# A nanobody against a type 11 methyltransferase

The target was a type 11 methyltransferase from Halobacteriales, or possibly one domain of it. The site spanned strands near its C-terminus and the neighbouring helices and loops.

Target sequence: MPPADGARLRAGIDLADGSVRRGVDLGGGPGRGARAVGEVDWTVVDVADGMLRRARRRGLTAVTGDATRLPVREGTVDAVLVVDALHHMPDHETVLCEVARVLRPGGVVVLREFDPRTVRGRALVAAEAAVGFGSTFRTPDSLAGALERAGLSARVLDRGFGYTVAGVA

Starting nanobody (VHH): QVQLVESGGGLVQPGGSLRLSCAASGFTLSNYNLYWVRQAPGKGPEWLSHMSARDGLKKYTDSVKGRFTISRDNAKNTLYLQMNSLKPDDTAVYYCVARSPTNPGIKYWGQGTQVTVSS

Modelled complex:
Amino acid sequence: MPPADGARLRAGIDLADGSVRRGVDLGGGPGRGARAVGEVDWTVVDVADGMLRRARRRGLTAVTGDATRLPVREGTVDAVLVVDALHHMPDHETVLCEVARVLRPGGVVVLREFDPRTVRGRALVAAEAAVGFGSTFRTPDSLAGALERAGLSARVLDRGFGYTVAGVA
Amino acid sequence: QVQLVESGGGLVQPGGSLRLSCAASGFTLSNYNLYWVRQAPGKGPEWLSHMSARDGLKKYTDSVKGRFTISRDNAKNTLYLQMNSLKPDDTAVYYCVARSPTNPGIKYWGQGTQVTVSS
């Protein structure tokens, strides 16, 4: 998997209205997204305790949590990152509604994903199916539509095998 | 052609209530994600409340949750902010904002209305 593009993630974060001081790195495992974007107080949220131990060793705050029911109060978070993680989560609509819930007005979610309609994307889908991961990949426009259904103002920031979409709450 | 005009601000004692109005012209308000934003002297803008275009779902920051209510009257093309239990810290200029649901960079701002909470 290619590493997260910190500059593109930062460009998404900059769509937020007002200061971005507190953020959640959702499904971030060892905190790759949080480490790629500095100057934000990131909390890593994941279901796997082993992944959270690695994030803590790297100095990140880490909390066990279910993406469909985040342990975060409504309207208290400035930014959410979902980097290379959404395709592993069940019930994307519920996840994105939870993301929208925790974001303050004018806060932002930035998602990095893989487009299954590209040549490399089709290969990735096939590879993950062969090992039984049960992943659901979305195209950039499908993801932007899902963000809009969750009440966010959405924009595709780039396209390709790896793409970035942002939504402002 | 596009315009948002706030009204209803004023001087009120602590514990009092006000209702702000934001009349839109040149566009249909319910097609936009809608916000109330305030700016106190010497501070950055605080985005207080959001009402989504599609389902009208409402959201508030912690500082106003339980005290302020965002609402919309589609027939009048007007957004409201009901403010209860006002505190001196609520003193600010209040703006309404309409954001495109498909382009977050497109925002329309009102001119603002002053709210002063003082004895």

Every structure and binding effect described here was predicted by computer, and none was measured. Residues were numbered sequentially along each chain, without an antibody numbering scheme. Each step altered the current lead, meaning the best design up to that point.

## CDR2, CDR3 and the target's charged residues

Step 1, R54V + N103D, was predicted to bind better than the starting design. In CDR2, valine kept the contact that Arg54 had made with the target's Arg149, without placing like charges together. In CDR3, a hydrogen bond from Asn103 to the target's Arg155 became a salt bridge from aspartate. Either change could have helped by suiting these positive residues, and both were carried forward.

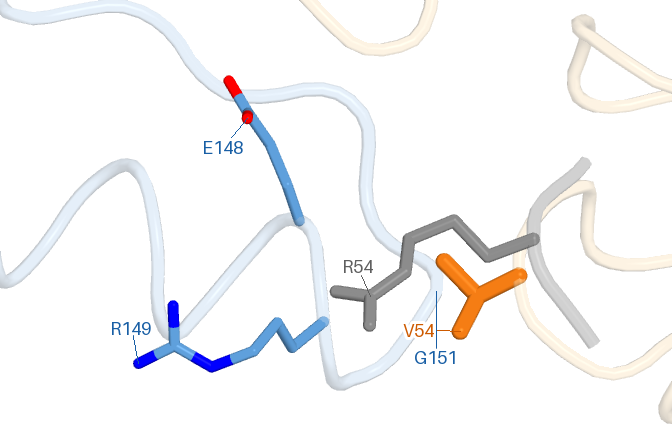
R54V beside Glu148, Arg149 and Gly151, with the old side chain gray, the new one orange and target residues blue. These views use one predicted model apiece and draw its polar contacts as dashes; the text counts only contacts that most of the models share.

In step 2, R99D had a strongly negative predicted effect. Arg99 in CDR3 had formed a salt bridge with the target's Asp17 and rested against Ser153 and Val168. The variant could not be placed reliably, probably because the short aspartate lost that reach and brought a negative charge toward another. It was discarded.

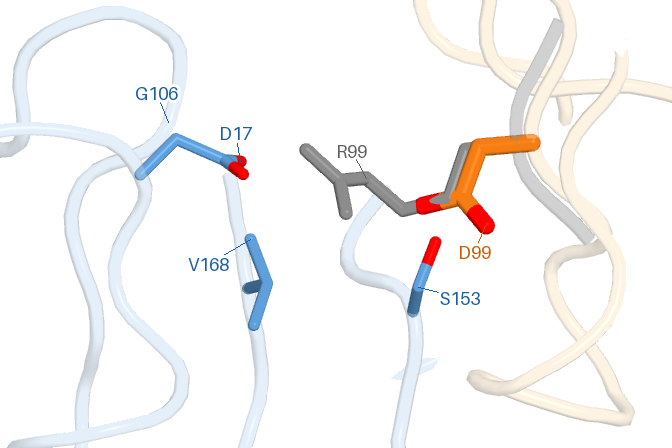
R99D laid onto the earlier pose, with target Asp17, Gly106, Ser153 and Val168.

Step 3 introduced V54I + G105L, and the predicted effect was positive. Isoleucine preserved the contact with the target's Arg149. In CDR3, Gly105 had only grazed the target's Arg155, whereas leucine reached Leu15. This new hydrophobic contact was a plausible source of the gain, though the larger residue at 54 may have contributed. The variant became the current lead.

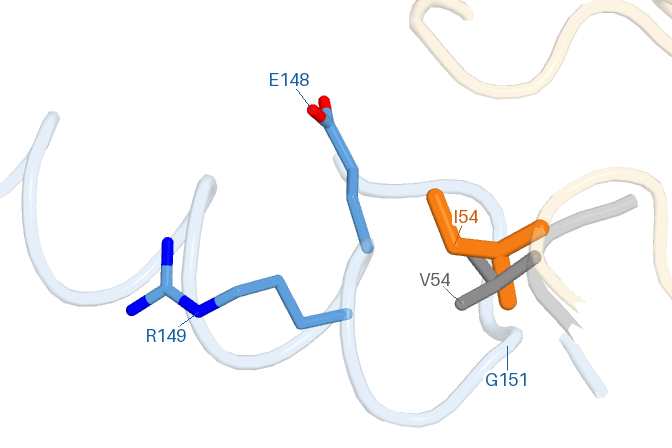
V54I beside target Glu148, Arg149 and Gly151.

## The target's C-terminus and nearby residues

With Y35F + D103Y, step 4 was predicted to bind far worse than the current lead. Tyr35 in CDR1 had lain against the target's last residue, Ala169, and hydrogen-bonded to its backbone. Phenylalanine lacked the hydroxyl for that bond, and Tyr103 lacked the charge for a salt bridge with the target's Arg155. No dependable complex emerged, and this step could not separate the two changes.

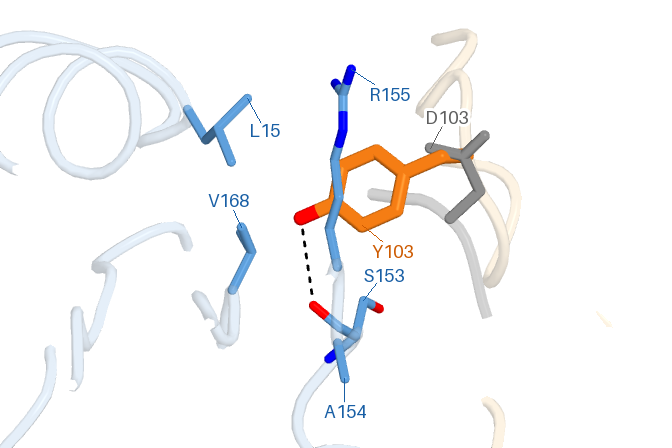
D103Y with target Leu15, Ser153, Ala154, Arg155 and Val168.

The predicted effect of step 5, N33D + Y35F, was strongly negative too. Asn33 in CDR1 had made only faint contact with the target's Gly151, Leu152 and Ser153. Adding a charge beside that uncharged stretch, removing the Tyr35 hydroxyl, or both might explain why the binder found no clear position.

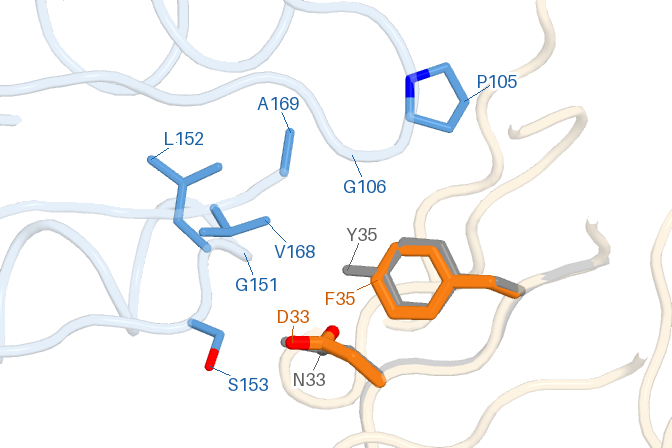
N33D + Y35F laid onto the earlier pose, near target Gly151, Leu152, Ser153 and Ala169.

Step 6, H50M + L105D, was predicted to bind worse. His50 in CDR2 had touched the target's Pro105 and Ala169, but methionine kept only Pro105. The binder's new Asp105 traded the Leu15 contact for a salt bridge with Arg155. Elsewhere, Ile54 gained contact with the target's Gly151, and Lys59 lost contact with its Arg101. The added salt bridge apparently did not make up for the lost packing, and neither change was kept.

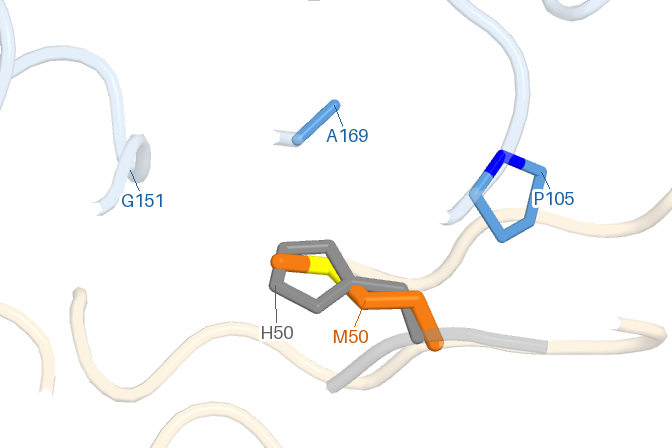
H50M with target Pro105, Gly151 and Ala169.

## CDR3 along the target's strands

Step 7 combined R99Y + P101M, with a strongly negative predicted effect. Tyrosine could not replace the salt bridge from Arg99 to the target's Asp17. The backbone of Pro101 had hydrogen-bonded to the target's Ser153 and Ala154, and methionine may have loosened a loop shape that proline supported. The modelled complex was too uncertain to confirm either explanation.

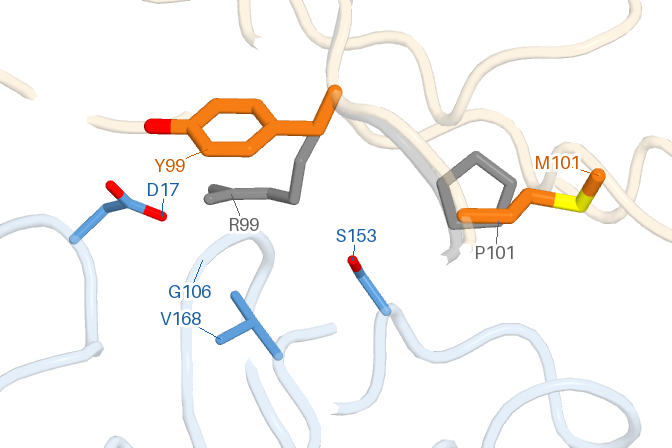
R99Y + P101M laid onto the earlier pose, with target Asp17, Gly106, Ser153 and Val168.

R99D returned in step 8 and was again predicted to bind far worse, with no trustworthy placement. The current lead had acquired Ile54 and Leu105 since step 2, but these evidently could not compensate for replacing the arginine that met the target's Asp17, Ser153 and Val168 with an acid.

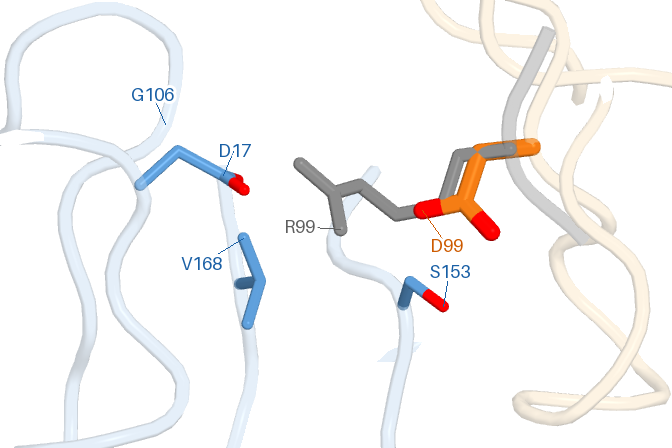
R99D superimposed on the earlier pose, beside target Asp17, Ser153 and Val168.

For step 9, T102R + D103P, the predicted effect was strongly negative. Thr102 had only brushed the target's Glu148, Ser153 and Ala154, while Asp103 had paired with Arg155. Proline removed that negative charge and restricted the backbone, and arginine added bulk and positive charge nearby. Either could have left the variant without a defined binding mode.

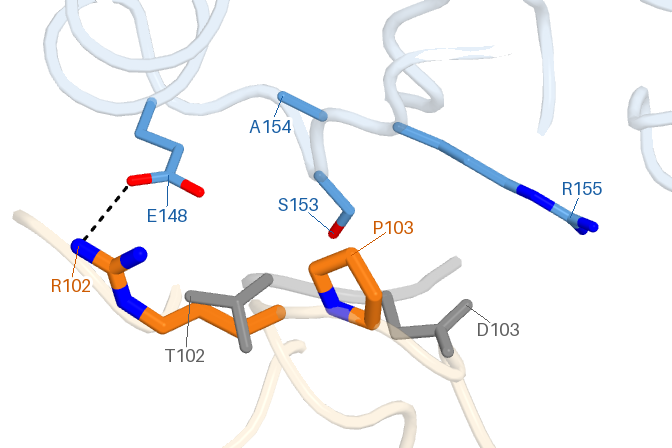
T102R + D103P with target Glu148, Ser153, Ala154 and Arg155.

## Across the three CDRs

Step 10, D55G, was predicted to bind better and gave a new current lead. Neither aspartate nor glycine at this CDR2 position made lasting contact with the target. Nearby, however, Ser52 gained contact with the target's Gly151 and Ile54 with its Glu148, while Lys59 lost packing against its Arg101. The benefit was probably indirect: glycine's backbone freedom, or the removal of a charge, may have let the loop settle closer.

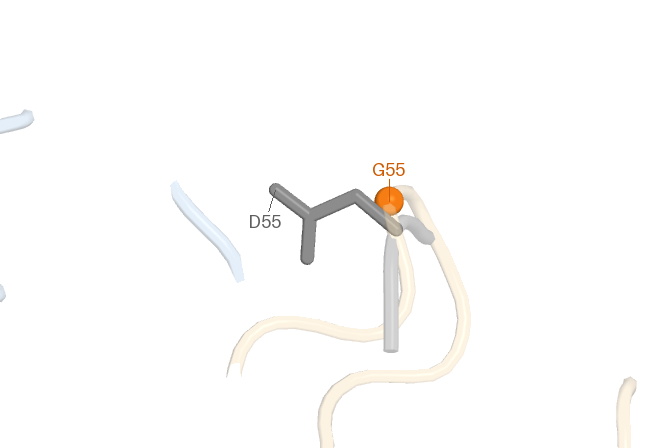
D55G, with no target residue near enough to be drawn.

In step 11, Y35W + P101W had a strongly negative predicted effect. Trp35 still touched the target's Ala169 but lost the hydrogen bond, and Trp101 met its Glu148 while giving up the backbone bond to Ala154. Framework Trp47 lost contact with the target's Asp17, as did His50 with Pro105 and Ala169. Asn33 gained a hydrogen bond to the target's Gly151 backbone and Leu105 reached Arg155, but on balance the bulky rings seemed to disturb the fit.

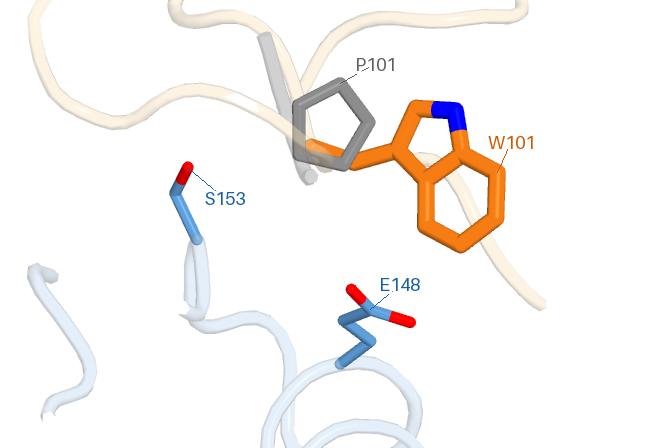
P101W beside target Glu148 and Ser153.

Step 12, N31K + S100D, was predicted to bind about as well as the current lead, which stayed in place. Binder position 31 had no persistent target contact before or after. Position 100 hydrogen-bonded to the target's Ser153 through its backbone, and aspartate preserved that bond. The pair was probably tolerated because the interface relied on neither side chain.

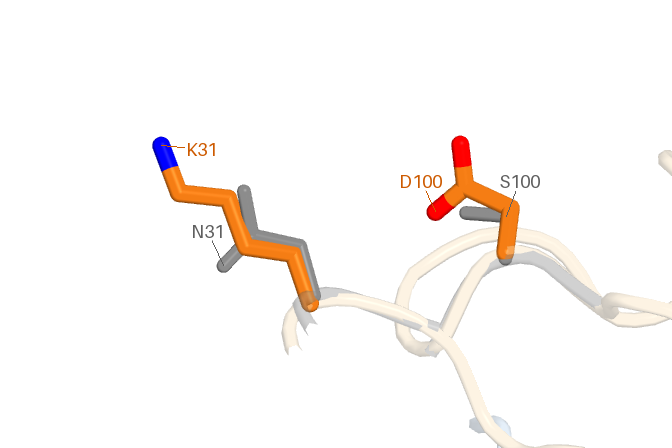
N31K + S100D, with no target residue close enough to show.

Y35W alone, in step 13, was predicted to bind far worse. Tryptophan again stayed against the target's Ala169 without bonding to its backbone. His50 lost contact with the target's Pro105, and Lys59 lost packing against its Leu103 and Arg104. This change was thus enough for a large loss without P101W, suggesting that the position suited tyrosine's size and hydroxyl more than aromatic rings in general.

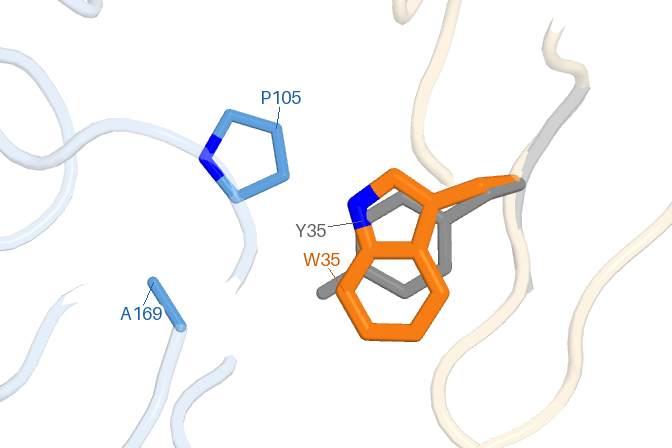
Y35W with the old binder laid onto the new pose, beside target Pro105 and Ala169.

## CDR3 and its surroundings near Asp17 and Arg155 of the target

Step 14 brought L57I + R99Y, and the predicted effect was strongly negative. Leu57 in CDR2 had scarcely reached the target's Ala150, so losing the salt bridge from Arg99 to Asp17 seemed the likelier reason that no reliable complex formed. This agreed with step 7, although R99Y was never tried alone.

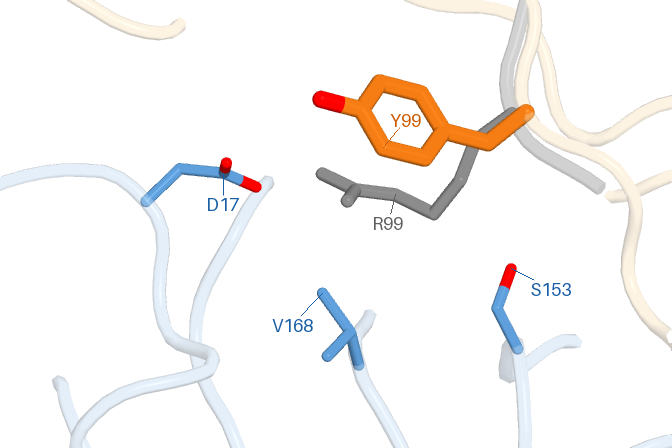
R99Y laid onto the earlier pose, with target Asp17, Ser153 and Val168.

The variant of step 15, S52L + P104D, was predicted to bind far worse, and its position on the target was uncertain. Ser52 had sat against the target's Gly151, where leucine may have been too large. Pro104 had nestled against the target's Ser153, Arg155 and Val168. Aspartate might have attracted Arg155, but it replaced a rigid, nonpolar ring with a charge that would be costly to bury.

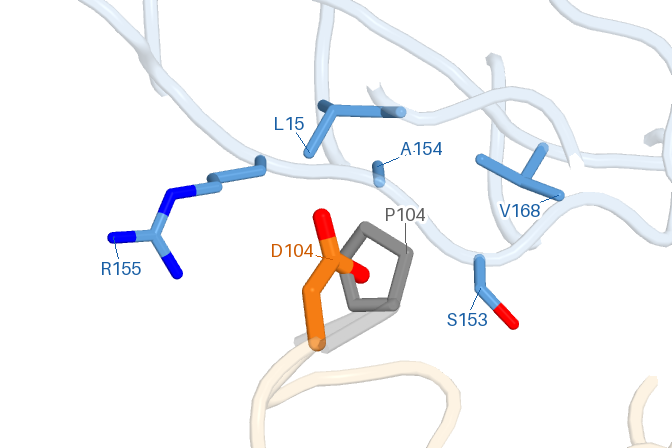
P104D laid onto the earlier pose, with target Leu15, Ser153, Ala154, Arg155 and Val168.

Step 16 made D103Y by itself, with a strongly negative predicted effect. Exchanging the salt-bridge partner of the target's Arg155 for tyrosine left no convincing complex, so this change could have accounted for step 4. Because the starting design had managed with neutral Asn103, tyrosine's bulk probably mattered as well as the missing charge.

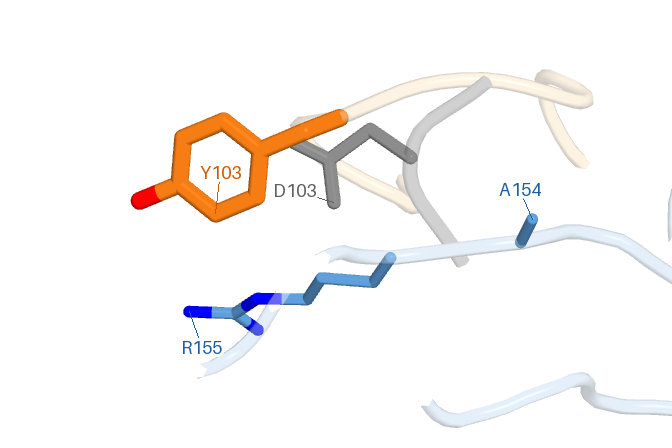
D103Y beside target Ala154 and Arg155.

P104Y + K107R, in step 17, was predicted to bind far worse. Tyrosine may not have fitted where Pro104 had met the target's Ser153, Arg155 and Val168. Arginine kept the charge with which Lys107 had paired with the target's Asp17, but altered its geometry. With no reliable structure and neither change isolated, the cause remained open.

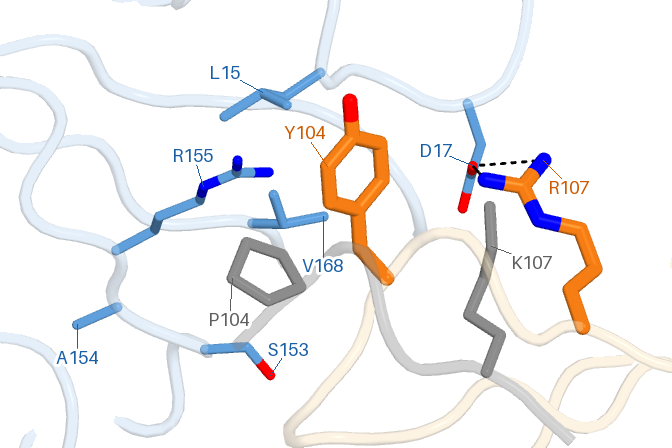
P104Y + K107R near target Asp17, Ser153, Arg155 and Val168.

In step 18, the predicted effect of Y35W + D103Y was strongly negative. The pair replaced both the tyrosine bonded to the target's Ala169 and the aspartate paired with its Arg155, and the binder had no settled placement. Each change had been unfavorable alone, and neither rescued the other.

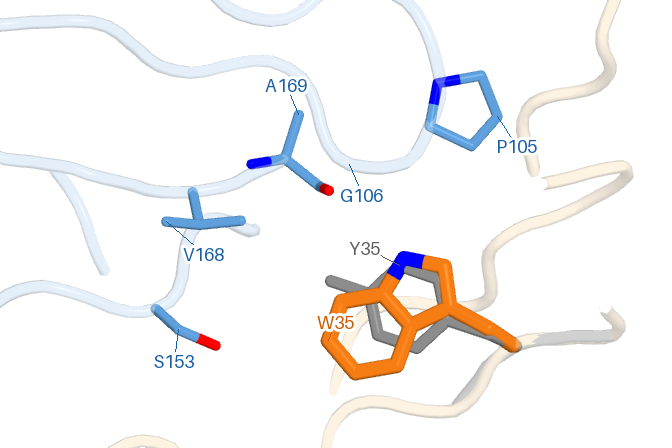
Y35W laid onto the earlier pose, near target Pro105, Val168 and Ala169.

## The whole interface

The best design came from step 10 and was predicted to bind far better than the start, with a confidently modelled interface. It carried R54I + D55G + N103D + G105L.

Final sequence: QVQLVESGGGLVQPGGSLRLSCAASGFTLSNYNLYWVRQAPGKGPEWLSHMSAIGGLKKYTDSVKGRFTISRDNAKNTLYLQMNSLKPDDTAVYYCVARSPTDPLIKYWGQGTQVTVSS

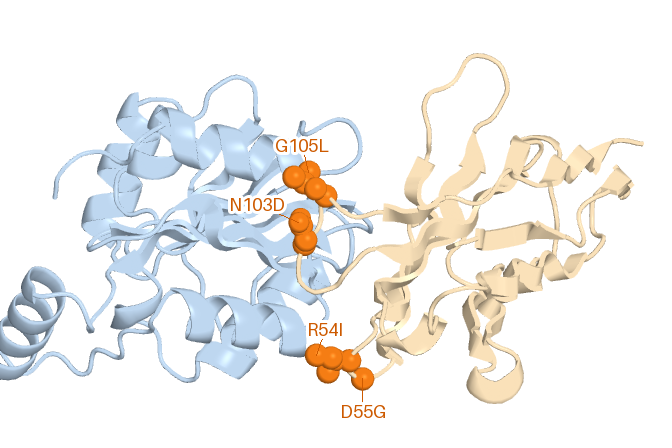
The final complex, with the target pale blue, the binder pale orange and side chains that differ from the start as orange spheres.

The predictions favored a CDR3 that matched the target's charges: Arg99 and Lys107 facing Asp17, and a small acidic residue at 103 facing Arg155. The loop's backbone at 100 and 101 bonded to the target's Ser153 and Ala154, while nonpolar Pro104 and Leu105 covered its Val168 and Leu15, respectively.

Outside CDR3, they favored Tyr35 for its hydrogen bond to the target's Ala169, a branched hydrophobic residue at 54 against its Glu148 and Arg149, and glycine at 55. Of the retained changes, only D55G was tested alone. The binder's Trp47, His50 and Lys59 surrounded the target's Pro105, and framework Asp62 and Lys65 paired with its Arg73 and Glu74.

The clearest things to avoid were aspartate at 99, tryptophan at 35 and tyrosine at 103. Phenylalanine at 35, tyrosine at 99 and replacements for Pro101 or Pro104 were also disfavored, though only in combination with other changes. Overall, the predictions favored keeping the existing polar bonds and loop prolines while improving the charge match and nonpolar contact around them.